Side-chain swaps in a minibinder against NAD(P)H-quinone oxidoreductase subunit I

Target, NAD(P)H-quinone oxidoreductase subunit I: MVSTKKVVLHFPREAAERPVVCDLALRFGLTFNILRASISPHHEGLMVLEIIGENTKNEEGLKYLQEKGVEIQPLSQDIKKNDQRCIDCGSCLGVCPTSALYMDKTSYRVIFEESKCIACELCVLACPTRAMEALF

Starting binder: GNYLREAFKDYFKFFEKNKERLLRYYAELPSQKHVLKLLYLMRVYLEASSFEEVEKEAEKALKEVLEEAPEEEKKYVRRDFEKLLKFMKENFQ

Folding the sequences together gives this model.
Amino acid sequence: MVSTKKVVLHFPREAAERPVVCDLALRFGLTFNILRASISPHHEGLMVLEIIGENTKNEEGLKYLQEKGVEIQPLSQDIKKNDQRCIDCGSCLGVCPTSALYMDKTSYRVIFEESKCIACELCVLACPTRAMEALF
Amino acid sequence: GNYLREAFKDYFKFFEKNKERLLRYYAELPSQKHVLKLLYLMRVYLEASSFEEVEKEAEKALKEVLEEAPEEEKKYVRRDFEKLLKFMKENFQ
Repeated sequence: MVSTKKVVLHFPREAAERPVVCDLALRFGLTFNILRASISPHHEGLMVLEIIGENTKNEEGLKYLQEKGVEIQPLSQDIKKNDQRCIDCGSCLGVCPTSALYMDKTSYRVIFEESKCIACELCVLACPTRAMEALF
Repeated sequence: GNYLREAFKDYFKFFEKNKERLLRYYAELPSQKHVLKLLYLMRVYLEASSFEEVEKEAEKALKEVLEEAPEEEKKYVRRDFEKLLKFMKENFQ
């Protein structure tokens, strides 16, 4: 059965210079969409993937990435936007991998569409007033 | 502790770690100078001894942004500055 799994990958500097992500396809037969990437040589990197394949192969592929030094961030929390704290600065738009956060072109307000959110918490880190909250 | 001071400190740690990416993204926003002035005010807030000092710097920064902002953006620039200042005032200690 083909399934979809969304994960946040943290790359140490050493892993960012290797083609480990392509091995998901080459070694495990997985396909994937890159939802967000911030990768460069000699720097810690971050990538948000949507991995598509059989559950067993998904698990094997992620274990392989861990063995290569990639850290897997768990996704298990709901994200909430506190509109009273939001100053509509747009910082979170630069990090949101699924466009769950966007700016309304008429009012220039930041809108959070929860149905698109994967609870990766990147927007929590990017919010200067802590308007984006992770719920436990 | 002052939650807003801690939030601004955490943001600046995040900003420095991701500076190149965030600056590229900010260049795509309606007013890059507007966002940078908000960041400036956050830094002023952390160092100010009185809120009157923050208000004075905000008035100066707002005038500078409005001089360069397209007319259709000016009311949103004012809105965002006013909301940030209100938030800072309510949490200032």

Every structure and every verdict on binding below came from prediction, not measurement.

1. With Tyr3Phe and Phe14Trp, the binder ended up with weaker predicted binding than the starting design, which remained the current lead. In its first helix, Phe3 still lay against target Arg85 and also reached Arg130, while Trp14 added target Val95 to the existing contacts with Leu125 and Ala126. These gains did not explain the decline, and neither swap could be blamed alone.

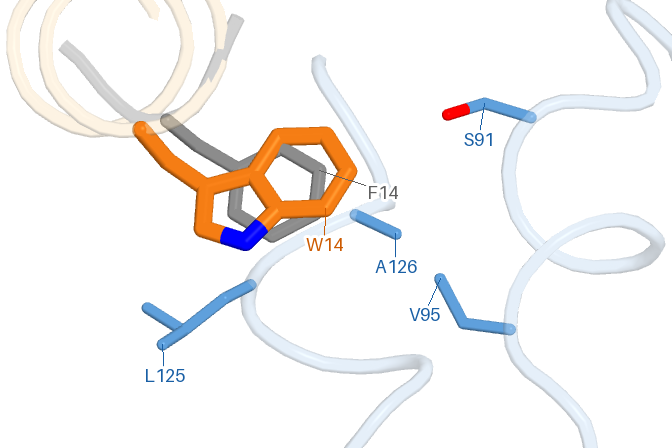
Phe14Trp, with the old side chain in gray, the new one in orange, and target Ser91, Val95, Leu125 and Ala126 in blue. Here and below, any dashes link polar atoms that lie close in one sampled model; a bond that most other predictions lack is treated as absent in the text.

2. The pair Tyr25Met and Phe87Met was worth a look, because it improved predicted binding. In the first helix, Tyr25 had rested on target Leu93 and Gly94; Met25 also reached Gly90 and Ser91. In the fourth helix, Met87 preserved the contacts with target Arg85 and Thr129. Flexible methionine may have followed the surface better than a rigid ring, though the swaps were not separated. This variant became the current lead.

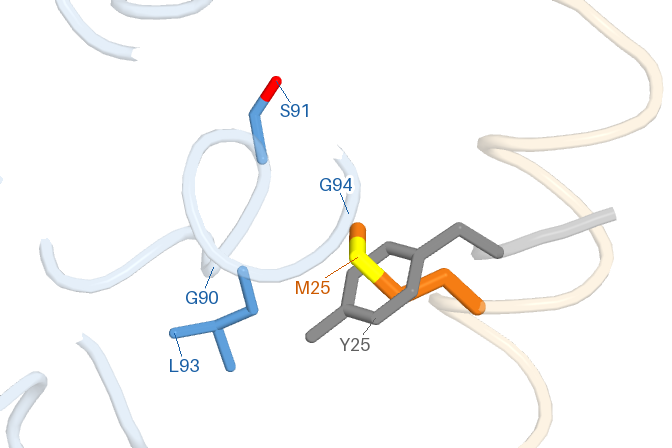
Tyr25Met beside target Gly90, Ser91, Leu93 and Gly94.

3. The Gln32Phe variant was classed by prediction as strongly affinity-reducing. Gln32, in the second helix, had made no stable contact with the target, and the variant could not be placed reliably on it. Contacts therefore offered no explanation for the large loss, and the swap was dropped.

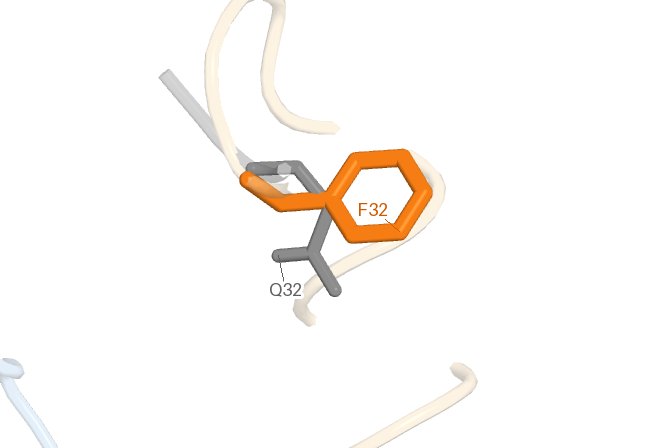
Gln32Phe overlaid on the earlier design's pose, with no target residue near enough to draw.

4. Under Tyr3Glu and Glu73Arg, predicted affinity moved downward. Tyr3 had leaned on target Arg85, whereas Glu3 only grazed Arg130, and binder Ala7 lost touch with target Thr129. In the fourth helix, Arg73 met target Tyr108 more fully than glutamate had. Losing the ring at position 3 may have outweighed that gain, even though glutamate complements arginine in charge. Neither swap was kept.

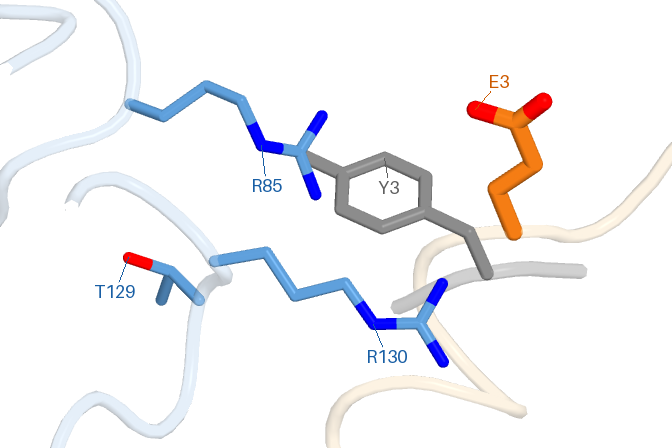
Tyr3Glu near target Arg85, Thr129 and Arg130.

5. Introduced into the current lead, Tyr11Phe was an improvement for predicted binding. Either ring at this first-helix position sat against target Ala126 and Pro128, so removing the hydroxyl probably suited a nonpolar patch. Binder Leu4, Leu22 and Lys83 also gained packing against target Thr129, Ser91 and Cys86, respectively. The swap was carried forward.

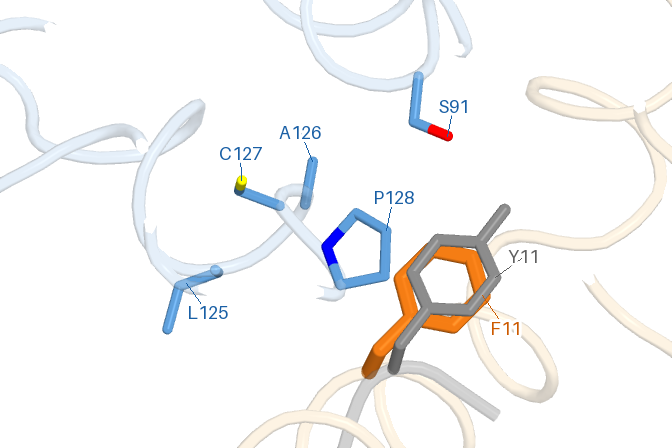
Tyr11Phe among target Ser91, Leu125, Ala126, Cys127 and Pro128.

6. For Ser31Phe and Glu73Gln, binding was expected to hold. Loop position 31 and helical position 73 both touched target Tyr108 before and after, and Gln73 added a hydrogen bond to it. Binder Leu4, however, parted from target Thr129. The effects may have been small or may have cancelled, and the current lead stood.

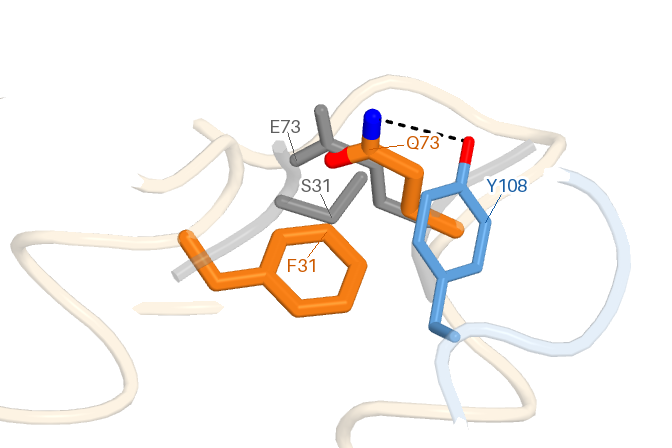
Ser31Phe and Glu73Gln near target Tyr108, with the old binder overlaid on the new pose.

7. As for Tyr76Ser, the binder was predicted to bind about as well as before. In the fourth helix, Tyr76 had hydrogen-bonded to the backbone of target Thr106 and lain against Ser107 and Tyr108; serine kept only the Tyr108 contact. Either the ring contributed little, or a new salt bridge between binder Lys17 and target Glu44 compensated. The swap was not adopted.

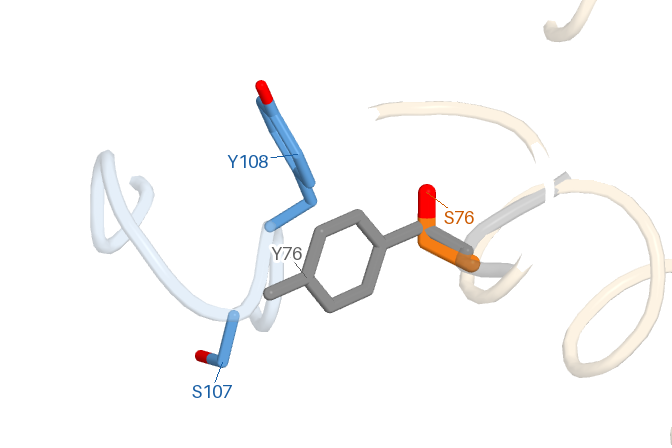
Tyr76Ser beside target Ser107 and Tyr108, with the old binder overlaid on the new pose.

8. Asp80Trp deserved a look, because it impaired predicted binding. Asp80, in the fourth helix, had sat near the like charge of target Asp88. Tryptophan removed that pairing but only brushed target Ile87, while binder Leu22, Pro30 and Val35 lost contacts with target Ser91, Met103 and Cys89. The bulky ring may have shifted the binder's seating, and aspartate was retained.

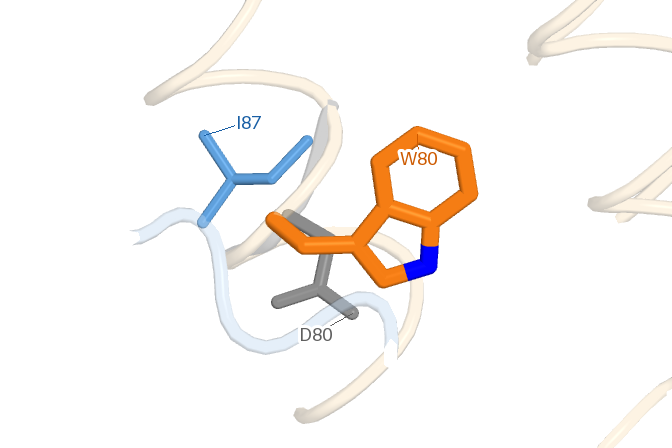
Asp80Trp near target Ile87, with the old binder overlaid on the new pose.

9. The variant carrying Asp10Asn and Phe11Tyr was classed by prediction as affinity-reducing. In the first helix, neutral Asn10 gave up the salt bridge to target Arg130, although binder Glu6 formed one instead. Tyr11 still met target Ala126 and Pro128 but restored the hydroxyl whose removal had helped earlier. Both swaps plausibly contributed, and both were discarded.

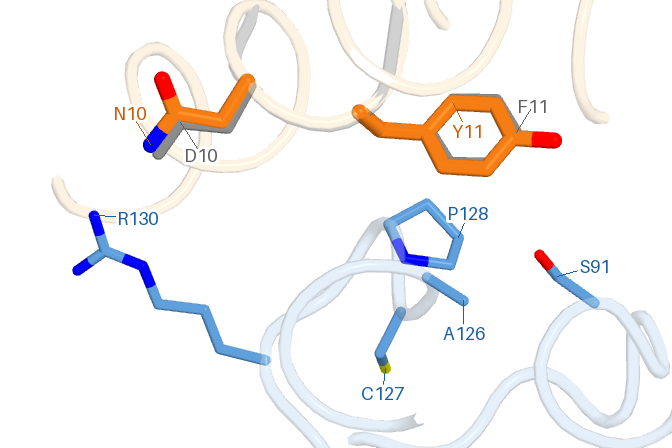
Asp10Asn and Phe11Tyr near target Ala126, Pro128 and Arg130, with the old binder overlaid on the new pose.

10. Under Phe11Met, computed affinity declined. Methionine still reached target Ala126 and Pro128, but binder Leu22 and Pro30 lost their contacts with target Ser91 and Met103. Together with the tyrosine result, this suggested that the site preferred a side chain both flat and nonpolar. Phe11 stayed.

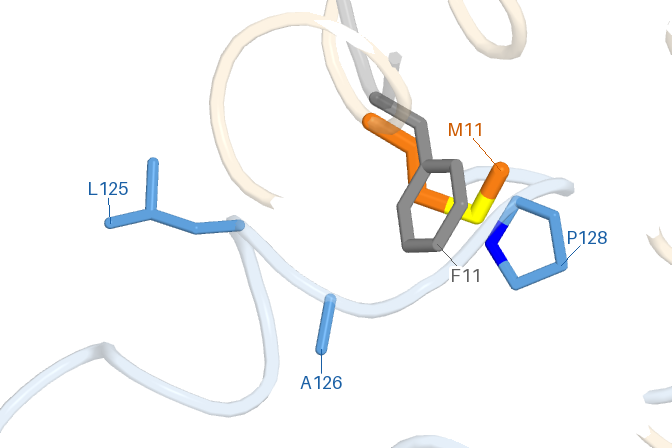
Phe11Met beside target Leu125, Ala126 and Pro128, with the old binder overlaid on the new pose.

11. Introduced together, Gln32Leu and Leu84Trp were a setback for predicted binding. In the current lead, Gln32 hydrogen-bonded to the backbone of target Asp88 and touched Met103; leucine, lacking the amide, made no lasting contact. In the fourth helix, Trp84 met target Ile87 just as leucine had. The lost bond or the added bulk could have been responsible, and neither swap was kept.

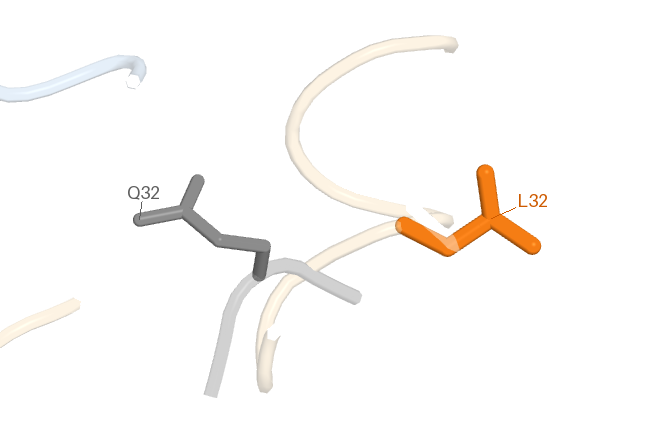
Gln32Leu, with the old binder overlaid on the new pose and no target residue near enough to draw.

12. For Phe8Met and Glu73Gln, binding was expected to rise. In the first helix, Phe8 had pressed against target Pro128, which Met8 only skimmed, while Gln73 stayed against target Tyr108. Binder Phe11 gained a contact with target Cys127, perhaps because its slimmer neighbor let it settle closer. Neither swap was tested alone, so the credit could not be divided. This variant became the current lead.

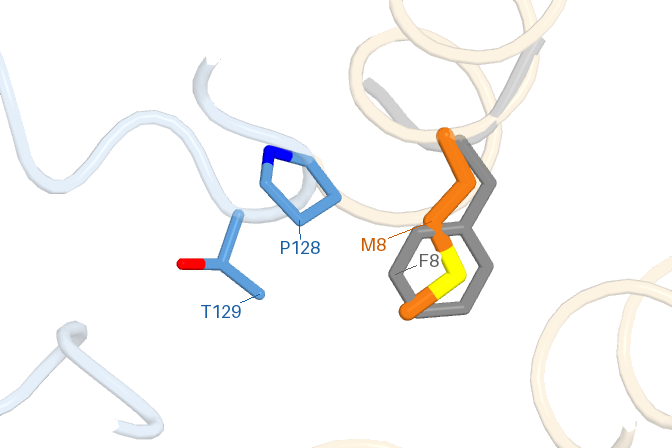
Phe8Met near target Pro128 and Thr129, with the old binder overlaid on the new pose.

13. With Ser31Phe and Gln32Phe, the binder ended up with poorer predicted binding. Neither position, where the loop joined the second helix, held a stable target contact before or after, and binder Lys83 lost its packing against target Cys86. The rings apparently added nonpolar surface without finding a partner. The current lead was unchanged.

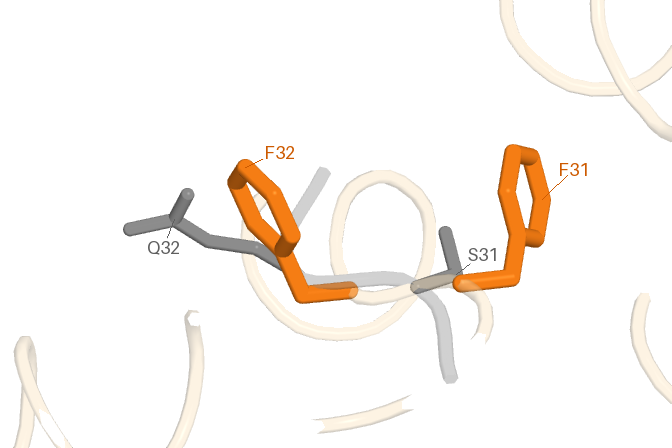
Ser31Phe and Gln32Phe, with no target residue near enough to draw.

14. Leu22Tyr was worth examining, because it severely impaired predicted binding. In the first helix, tyrosine kept leucine's contact with target Ser91 and added a hydrogen bond to its backbone. However, binder Phe11 lost target Ala126 and Cys127, and binder Ala7 lost target Thr129. The larger side chain may have levered the helix away from that patch, at a cost the new bond could not repay. Leucine was retained.

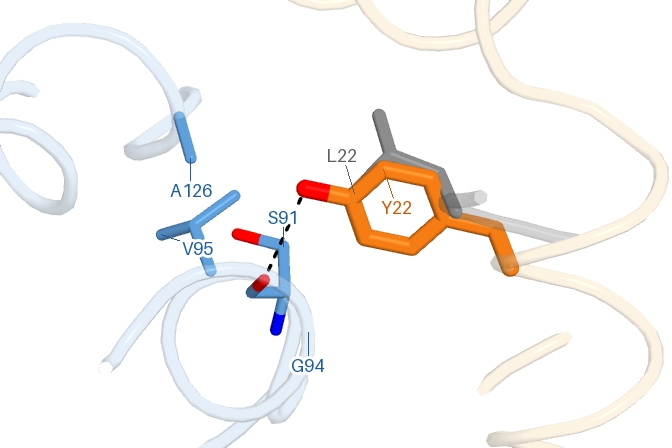
Leu22Tyr among target Ser91, Gly94, Val95 and Ala126.

15. The variant with Ser31Phe and Asp80Thr fell into the class predicted to reduce affinity. Phe31, like serine, found no steady partner. Thr80 replaced the like-charge pairing with packing against target Asp88, but binder Leu22 and Met25 lost target Ser91 and Leu93. Those losses may have outweighed the relief of repulsion and the contacts gained elsewhere. Both swaps were dropped.

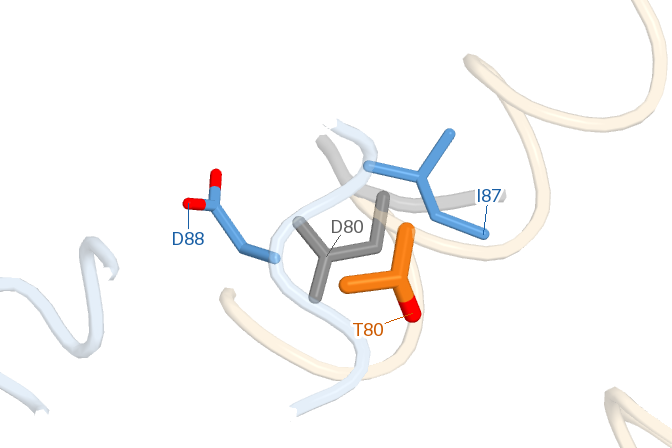
Asp80Thr beside target Ile87 and Asp88.

16. Under Gln32Phe alone, now made in the current lead, modelled affinity moved downward. Neither side chain engaged the target steadily, yet binder Leu22, Met25 and Lys83 lost packing against target Ser91, Leu93 and Cys86. The harm therefore seemed indirect, and glutamine stayed.

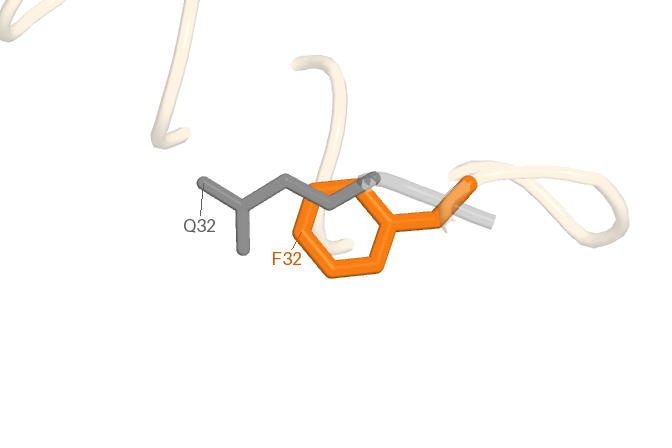
Gln32Phe, with no target residue close enough to show.

17. Introduced as a pair, Glu6Arg and Phe14Tyr set predicted binding back. In the first helix, Glu6 had lightly touched target Arg130, and Arg6 placed a like charge beside it. Tyr14 kept target Leu125 and Ala126 but lost Val95. Repulsion and a hydroxyl on a nonpolar patch were both plausible causes, and neither swap was kept.

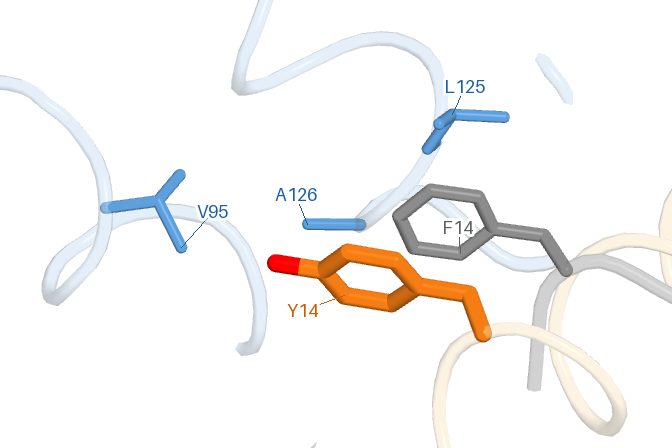
Phe14Tyr beside target Val95, Leu125 and Ala126.

The best design was variant 12, which carried Phe8Met, Tyr11Phe, Tyr25Met, Glu73Gln and Phe87Met. It was predicted to bind far better than the starting design, with a confidently modelled interface.

Final binder: GNYLREAMKDFFKFFEKNKERLLRMYAELPSQKHVLKLLYLMRVYLEASSFEEVEKEAEKALKEVLEEAPEEQKKYVRRDFEKLLKMMKENFQ

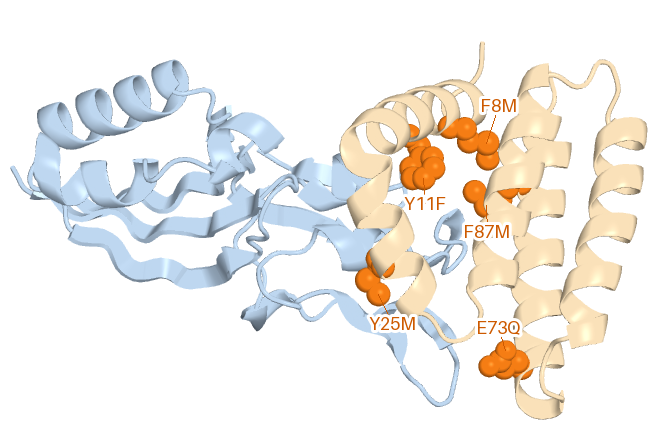
The final complex, with the target in pale blue, the binder in pale orange and the swapped side chains as orange spheres.

Against this target, the predictions favored a closely fitting nonpolar face on the binder's first helix: Phe11 on target Ala126 through Pro128, Phe14 on target Val95, Leu125 and Ala126, and the modestly sized Leu22 on target Ser91. The evidence was clearest at position 11, where phenylalanine outperformed both tyrosine and methionine. Flexible methionines at binder positions 8, 25 and 87 and a neutral glutamine at 73 were favored only as members of pairs. Around this packing, the best design had salt bridges from binder Asp10 to target Arg130 and from binder Arg79 to target Asp88, along with hydrogen bonds from binder Tyr26 and Lys83. The last three of these binder residues were never varied, while Tyr76 appeared replaceable.

The predictions disfavored tyrosine at binder position 22, nonpolar replacements for Gln32 and tryptophan at 80. Paired swaps also cautioned against enlarging Phe14 or Leu84, replacing Tyr3, neutralizing Asp10 or placing a positive charge beside target Arg130. A new hydrogen bond or a relieved repulsion brought no predicted gain when existing packing was lost along with it.